The target is the high-potential iron-sulfur protein from Burkholderiales.

Target sequence: MEHSKISRRQLLIAPAALASSSLALAQNGPARVEEDSEQAQALGYRHDTLKVDAKKYPKHQAAQHCANCTFWQGKPNEPWAGCAMFGRKQIANAGWCQVWAKLPA

Starting antibody Fv: VH: QVQLVQSGAEVKKPGASVKVSCKASGYTGNDFLMNWMRQAPGQGLEWMGWIWELHGFPTYADKFQGRVTFTLDTSISTAYMELSRLRSDDTAVYYCARFALKPEDLDKAKWGQGTLVTVSS VL: DVVMTQSPLSLPVTLGQPASISCRSSQSVQGWKGLNNLHWYLQKPGQSPQLLIYLASNRAWGVPDRFSGSGSGTDFTLKISRVEAEDVGVYYCMQDNWFPRTFGQGTKLEIK

Predicted complex (target, then binder):
């Protein structure tokens, strides 16, 4: 009973394979932001912009994603790259957070 | 136009904590970060971290993680930096600075006047 | 962390003469769309730093046109075409492309 409650938490619901993949990637390079982390939740971060709760984040638009944000530190097609808003952690190419910003005109 | 006024100089003993305030003349709700820097006597500038003005979520440079806390009190337009377990090498002028998140606002950066914190036995 | 190296660290200049300050970064500070996330500050004696140049080459509001910035990637230059007495102070470059934000050591400009 207690095990199923823990597995339903956002931080603990990840399938074992996904959790294992995340740990392996962290050991082999920069850690990736976890959507359930306090920082990700405060910034409204999701790995996939299409999964963002638009009622909670009314400024969100589906065309906005990390790879077209001014803070994207990777090449255009890299699946993961750095973002200064998340310290030394990487964010997903197709992700989004509420500080998304385009380059000036 | 935002202006930043910091609290006055402080003298502390090693092991104590200090809390520096930075009062803005109006928060706009734009995408700005309140940054904290310090400058030891005769030395250059060192970035300590920031707090996002909209959400109050802080980010700390690794060197200060675990010793520094940034907070906001939006009701009085004031940011705070608290540094704990002070050492003599924490003696410095501490600055708040309001930097834009977005490139089109980068020229709107403002700095506070600085707060001298002296740590001596 | 990205190391920002300024040269020279001390810069005595005769009034009316040009001055040039170099800033080099240990990694490129150019973002994915070609923006150079490199900024210049002046700290006049007894004052807090003030922004001079942002994104390598843009003068901040109120900055005289005798100040100019150039460079890209890892090599940047701040130039003052004709030094005036009010230009005395310490000049810093700062990068915000990489976490953490880092400053150069400073270049102290003095009138000789």
């Amino acid at each position: 009973m207690e095990h199923s409650k823990i597995s339903r938490r956002q931080l603990l619901i990840a399938p074992a394979a996904l959790a294992s993949s995340s740990l392996a990637l962290a050991q082999n390079g920069p850690a990736r932001v976890e959507e359930d982390s306090e920082q990700a939740q405060a910034l409204g971060y999701r790995h996939d912009t299409l999964k963002v709760d638009a009622k909670k984040y009314p400024k969100h638009q589906a065309a906005q994603h990390c790879a077209n944000c001014t803070f994207w530190q990777g090449k255009p097609n890299e699946p993961w790259a750095g973002c200064a808003m998340f310290g030394r952690k990487q964010i997903a190419n197709a992700g989004w957070c509420q500080v998304w910003a385009k380059l000036p005109a | 136009q935002v202006q930043l006024v910091q609290s006055g100089a402080e003298v502390k003993k090693p092991g104590a904590s200090v809390k520096v305030s930075c009062k803005a003349s109006g928060y706009t709700g734009n995408d700005f970060l309140m940054n904290w820097m310090r400058q030891a006597p005769g030395q250059g500038l060192e970035w300590m971290g920031w707090i996002w003005e909209l959400h109050g979520f802080p980010t700390y440079a690794d060197k200060f993680q675990g010793r520094v806390t940034f907070t906001l009190d939006t009701s009085i337009s004031t940011a705070y930096m608290e540094l704990s377990r002070l050492r003599s090498d924490d003696t410095a002028v501490y600055y708040c600075a309001r930097f834009a998140l977005k490139p089109e606002d980068l020229d709107k950066a403002k700095w506070g006047q600085g707060t001298l914190v002296t740590v001596s036995s | 962390d990205v190391v920002m190296t300024q040269s020279p660290l001390s810069l005595p200049v005769t009034l009316g003469q040009p001055a040039s300050i170099s800033c080099r970064s240990s990694q490129s500070v150019q973002g994915w769309k070609g923006l150079n996330n490199l900024h210049w500050y002046l700290q006049k004696p007894g004052q807090s730093p003030q922004l001079l140049i942002y994104l390598a080459s843009n003068r901040a509001w109120g900055v005289p046109d005798r100040f100019s910035g150039s460079g890209s990637g890892t090599d940047f230059t701040l130039k003052i075409s004709r030094v005036e007495a009010e230009d005395v102070g310490v000049y810093y470059c700062m990068q915000d492309n990489w976490f953490p934000r880092t400053f150069g050591q400073g270049t102290k400009l003095e009138i000789k």

All structures and binding outcomes here are predictions, with no measurements behind them.

The first variant carries H:W50L (H: and L: mark the heavy and light chains, each numbered sequentially; target residues have no prefix). In the starting design, this CDR-H2 tryptophan rests against A84 and M85. The modelled interaction gets weaker, and the start remains the incumbent, the best design so far. The variant cannot be placed reliably on the target, so it is only an inference that short, branched leucine fits this patch poorly.

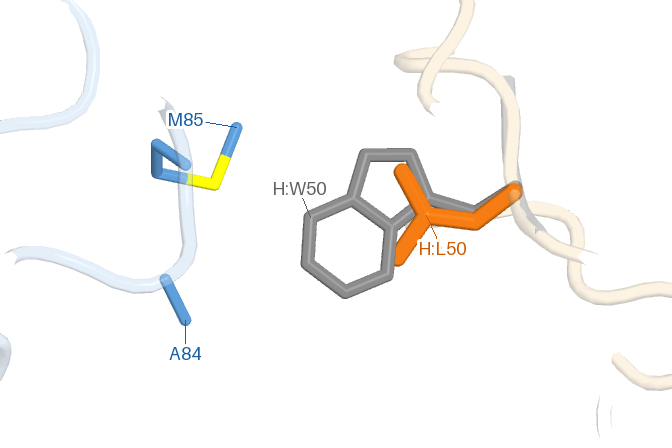
H:W50L laid onto the earlier pose beside A84 and M85, with the old side chain gray, the new one orange and target residues blue. Only one of the repeated predictions is pictured each time, with dashes for its possible hydrogen bonds; only those that persist from model to model count as bonds in the text.

Two CDR-L3 mutations come together in L:N97Y and L:F99K. The asparagine makes a backbone hydrogen bond to Q73, and the phenylalanine lies against G87 and R88. The pair is predicted to be deleterious and is dropped. No dependable pose emerges. A lysine near R88 might bring charge repulsion, but its effect cannot be separated from the tyrosine's.

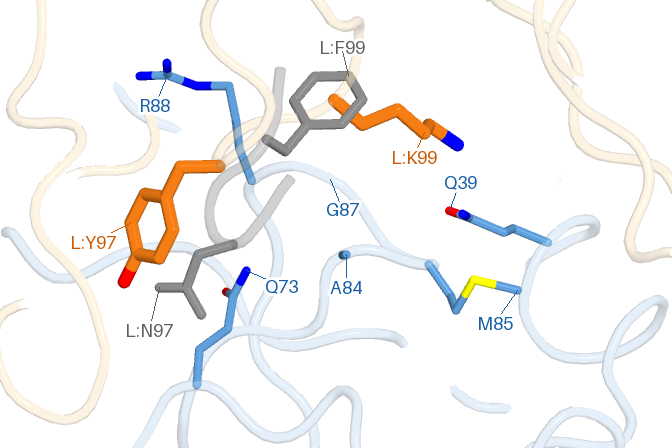
L:N97Y and L:F99K, with target residues including Q73, G87 and R88.

H:W52Y and L:W32L replace two tryptophans. H:W52, in CDR-H2, contacts L43, Q98 and V99; L:W32, in CDR-L1, contacts A67, N68 and W72 and hydrogen-bonds to the C69 backbone. This variant is predicted to bind better and becomes the incumbent. The tyrosine retains L43 and V99, the leucine meets W72 and L103, and L:L35 now reaches P104. Smaller side chains may let the loops settle more comfortably despite the lost hydrogen bond, though neither mutation can be credited alone.

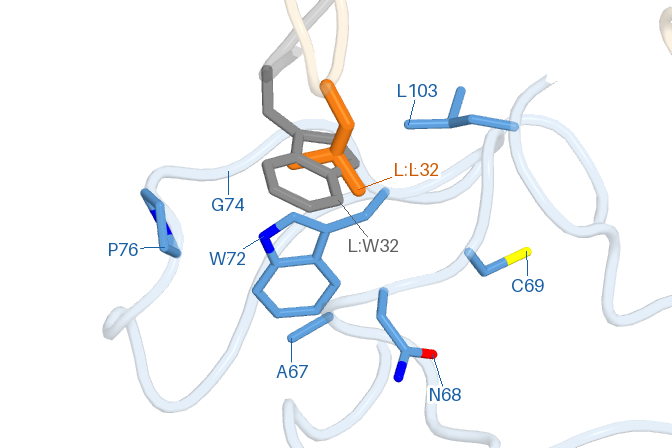
L:W32L, with target residues including A67, N68, C69, W72 and L103.

L:L35V shortens the CDR-L1 leucine that sits against P104. The change is predicted to be neutral, and the incumbent stands. Valine also reaches P104, which suggests that either aliphatic side chain can supply this nonpolar contact.

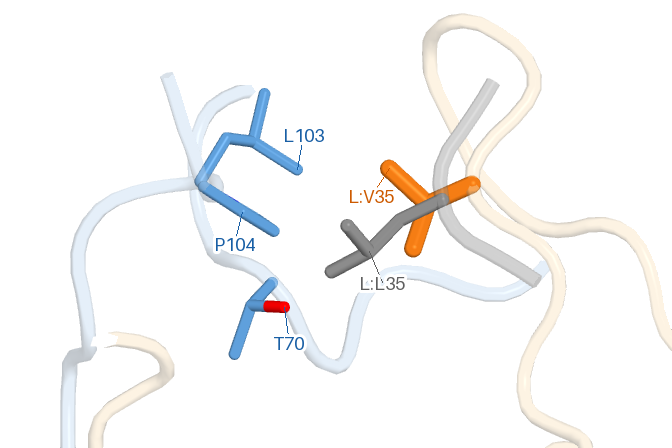
L:L35V near T70, L103 and P104.

The next variant combines H:L101W in CDR-H3 with L:P100D in CDR-L3. The leucine nestles among F71, M85 and V99, while the proline only grazes R88. A large predicted loss follows, and neither mutation is kept. The binding geometry is too uncertain to show why. Tryptophan may overfill the hydrophobic patch, removing proline may reshape CDR-L3, or both may happen.

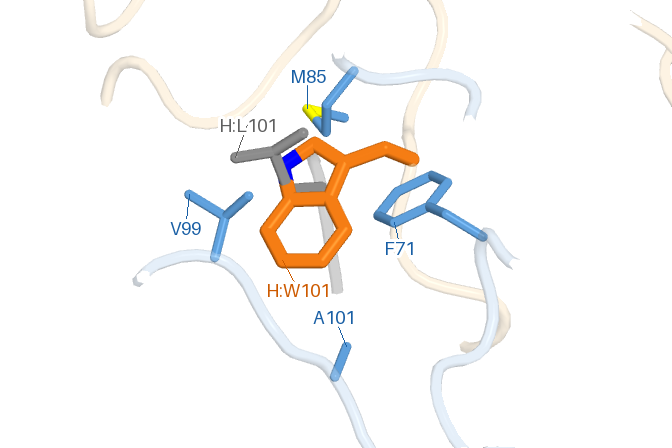
H:L101W among F71, M85, V99 and A101.

L:N37R alters a CDR-L1 asparagine that has no consistent contact with the target. The modelled interaction gets much stronger, making this variant the incumbent. Arginine hydrogen-bonds to T70 and lies against F71, and L:F99 picks up A84. The likely advantage is reach: a long side chain with a hydrogen-bonding tip can span a gap that asparagine leaves open.

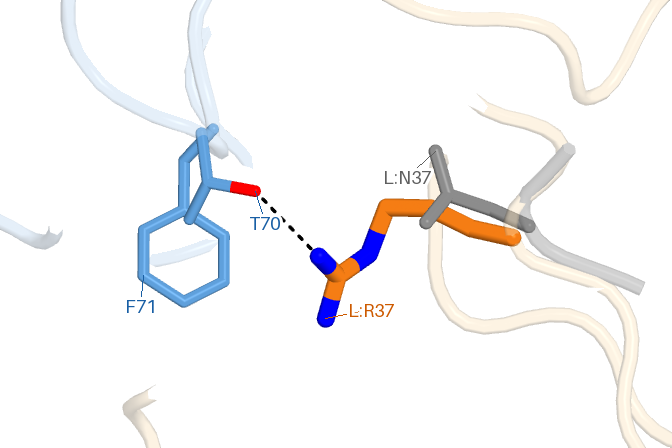
L:N37R beside T70 and F71.

In CDR-L3, L:N97F replaces the asparagine whose contact is a backbone hydrogen bond to Q73. The result is a large predicted gain, and the mutation is carried forward. The backbone bond survives, the ring settles against W72 and Q73, and H:L54 gains contact with Q98. Phenylalanine probably helps by burying more surface without giving up the polar interaction. This hints that L:F99K hurt the earlier pair containing L:N97Y, although tyrosine's hydroxyl could also matter.

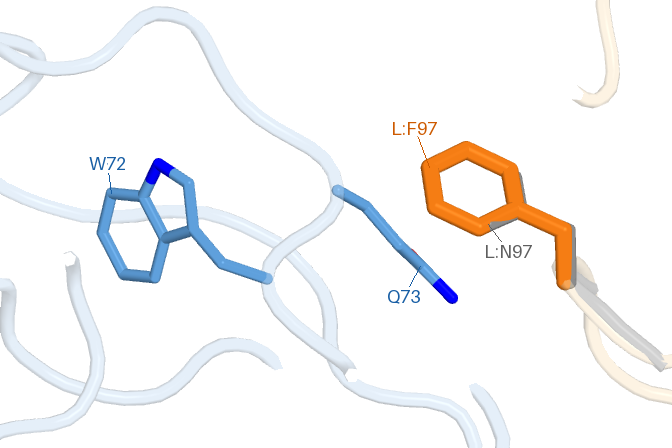
L:N97F beside W72 and Q73.

L:F99Y adds a hydroxyl to the CDR-L3 ring that covers A84, G87 and R88. Predicted binding is about the same, so phenylalanine stays. Tyrosine touches the same residues, suggesting that the ring does the work and the hydroxyl adds little.

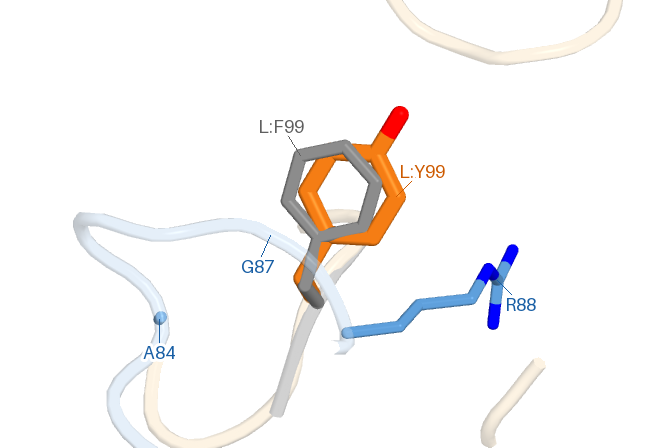
L:F99Y with A84, G87 and R88.

H:P103A removes a CDR-H3 proline that contacts T70 and P104. The mutation is computed to be neutral and is not adopted. Alanine holds on to P104 but loses T70, so neither that contact nor proline's rigidity appears essential here.

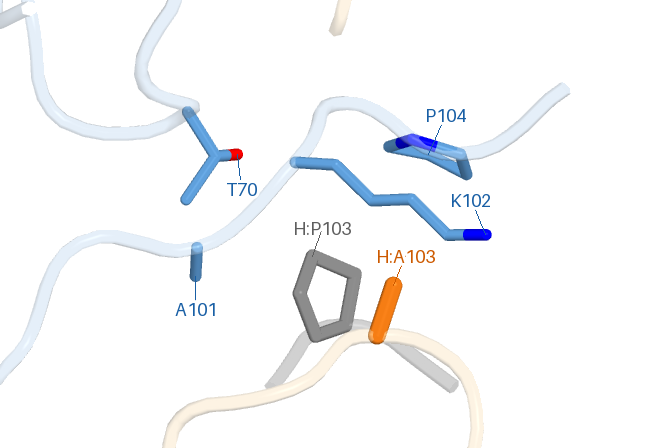
H:P103A near T70, A101, K102 and P104.

L:R37P exchanges the CDR-L1 arginine, which bonds to T70 and leans on F71, for proline. This variant is predicted to bind worse, and the incumbent keeps its arginine. Like the original asparagine, proline makes no lasting target contact. That supports the idea that this position needs reach, although proline may also strain the backbone.

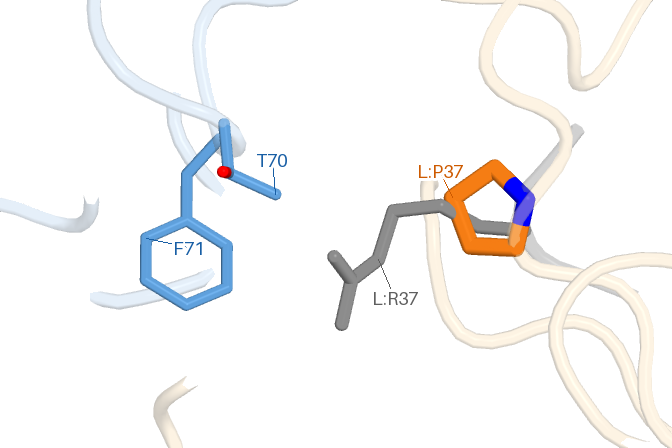
L:R37P beside T70 and F71.

In CDR-H2, H:H55L replaces a histidine that hydrogen-bonds to Q98. The modelled interaction is essentially unchanged, and histidine is retained. Leucine makes packing contacts with L43 and Q98, and H:Y52 also comes against Q98. The added packing plausibly offsets the missing hydrogen bond.

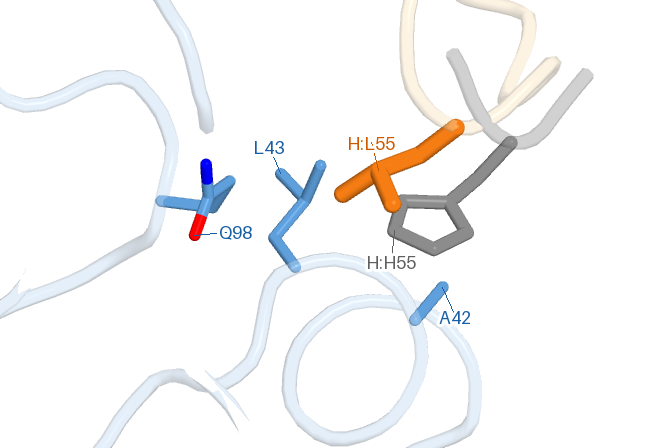
H:H55L with A42, L43 and Q98.

H:L54S puts a small polar residue in place of the neighboring leucine, which rests on Q98. There is no clear predicted gain or loss, and the incumbent stands. Serine only brushes Q98, so the leucine's contact seems to contribute little.

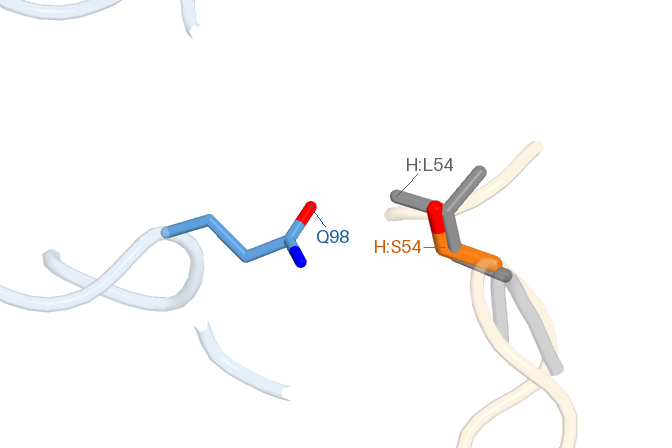
H:L54S beside Q98.

H:W50M returns to the CDR-H2 tryptophan on A84 and M85. This variant is predicted to bind about as well as the incumbent, which remains in place. Methionine keeps the M85 contact alone. Its flexible, unbranched chain may fit where leucine's did not, but leucine was tried in the starting design, so the comparison is imperfect.

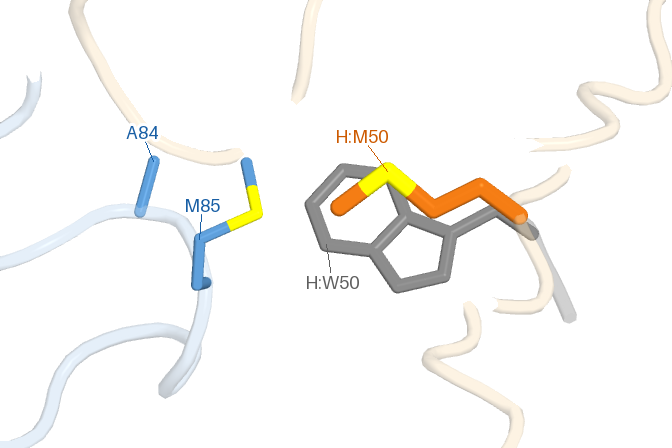
H:W50M beside A84 and M85.

L:R37M and L:F97Y change two light-chain loops at once. The arginine engages T70 and F71, and the phenylalanine engages W72 and Q73. The combination is computed to be unfavorable and is set aside. Methionine touches T70 and F71 without the hydrogen bond. Tyrosine preserves the phenylalanine's contacts and adds a hydrogen bond to the W72 backbone, while H:L54 loses Q98. Losing the T70 bond is a plausible cause, but tyrosine at L:97 appears only in pairs with predicted losses and may share the blame.

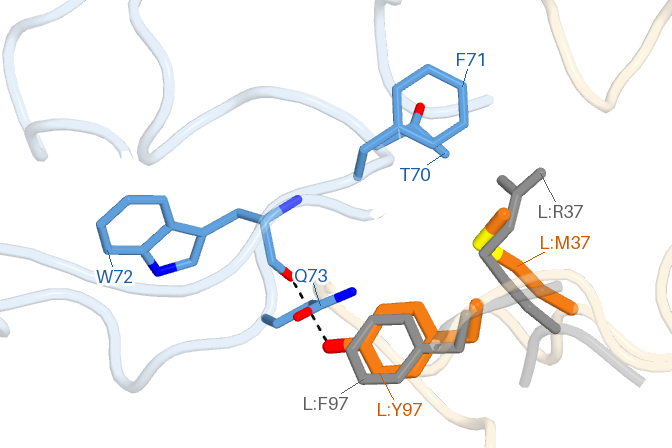
L:R37M and L:F97Y with T70, F71, W72 and Q73.

H:F57Y modifies the CDR-H2 ring that lies across the helical residues E38, Q39 and A42. The computed effect is neutral, and the mutation is not kept. Tyrosine makes the same contacts, and its hydroxyl apparently finds no useful partner.

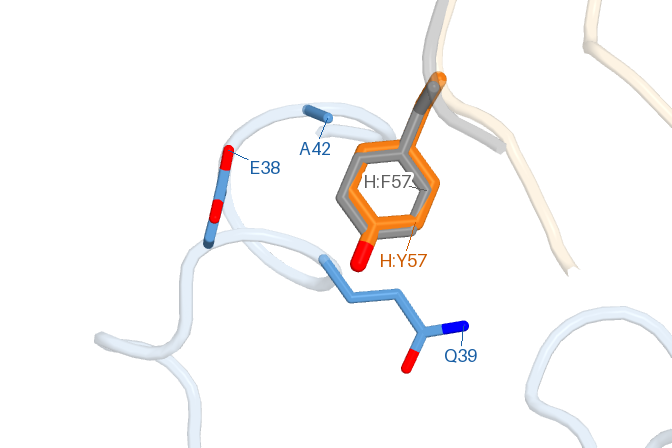
H:F57Y against E38, Q39 and A42.

H:F57M swaps that same ring on E38, Q39 and A42 for a flexible thioether chain. Modelled binding holds steady, leaving the incumbent unchanged. Methionine retains E38 and A42 but not Q39, which suggests that this helical surface accepts nonpolar bulk without requiring an aromatic ring.

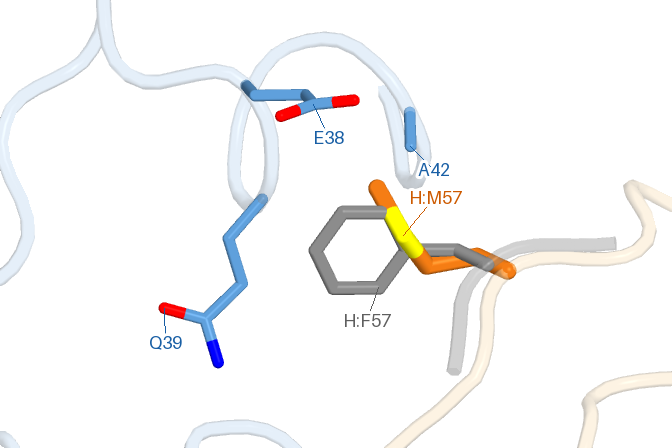
H:F57M against E38, Q39 and A42.

The best design overall carries H:W52Y, L:W32L, L:N37R and L:N97F. It is predicted to bind far better than the start, and its interface is modelled with confidence.

Final Fv: VH: QVQLVQSGAEVKKPGASVKVSCKASGYTGNDFLMNWMRQAPGQGLEWMGWIYELHGFPTYADKFQGRVTFTLDTSISTAYMELSRLRSDDTAVYYCARFALKPEDLDKAKWGQGTLVTVSS VL: DVVMTQSPLSLPVTLGQPASISCRSSQSVQGLKGLNRLHWYLQKPGQSPQLLIYLASNRAWGVPDRFSGSGSGTDFTLKISRVEAEDVGVYYCMQDFWFPRTFGQGTKLEIK

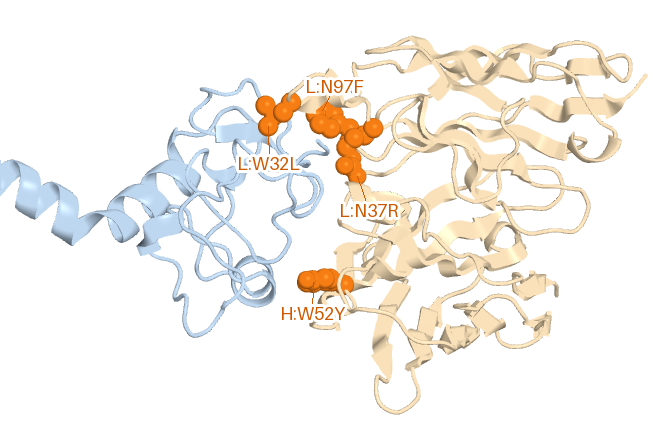
The final complex, with the target pale blue, the binder pale orange and side chains that differ from the start as orange spheres.

The predictions most clearly favor a binder that engages the target loop from T70 to Q73. At L:37 they favor arginine, long enough to hydrogen-bond to T70 while lying against F71. At L:97 they favor phenylalanine, which covers W72 and Q73 and preserves the backbone bond. Tyrosine at H:52 and leucine at L:32 are preferred, as a pair, to two tryptophans.

Around these positions, the modelled interface is largely hydrophobic. H:L101 sits among F71, M85 and V99, tryptophan or methionine at H:50 meets M85, and phenylalanine or tyrosine at L:99 covers A84, G87 and R88. The framework residues H:D62 and L:D1 form salt bridges with R88, though no variant tests them. Positions H:54, H:55, H:57, H:103 and L:35 tolerate the substitutions tried, without predicted gain.

The predictions argue against leucine at H:50 and against proline or asparagine at L:37. They also disfavor three combinations whose members remain unseparated: L:N97Y with L:F99K, L:R37M with L:F97Y and, by a wide margin, H:L101W with L:P100D.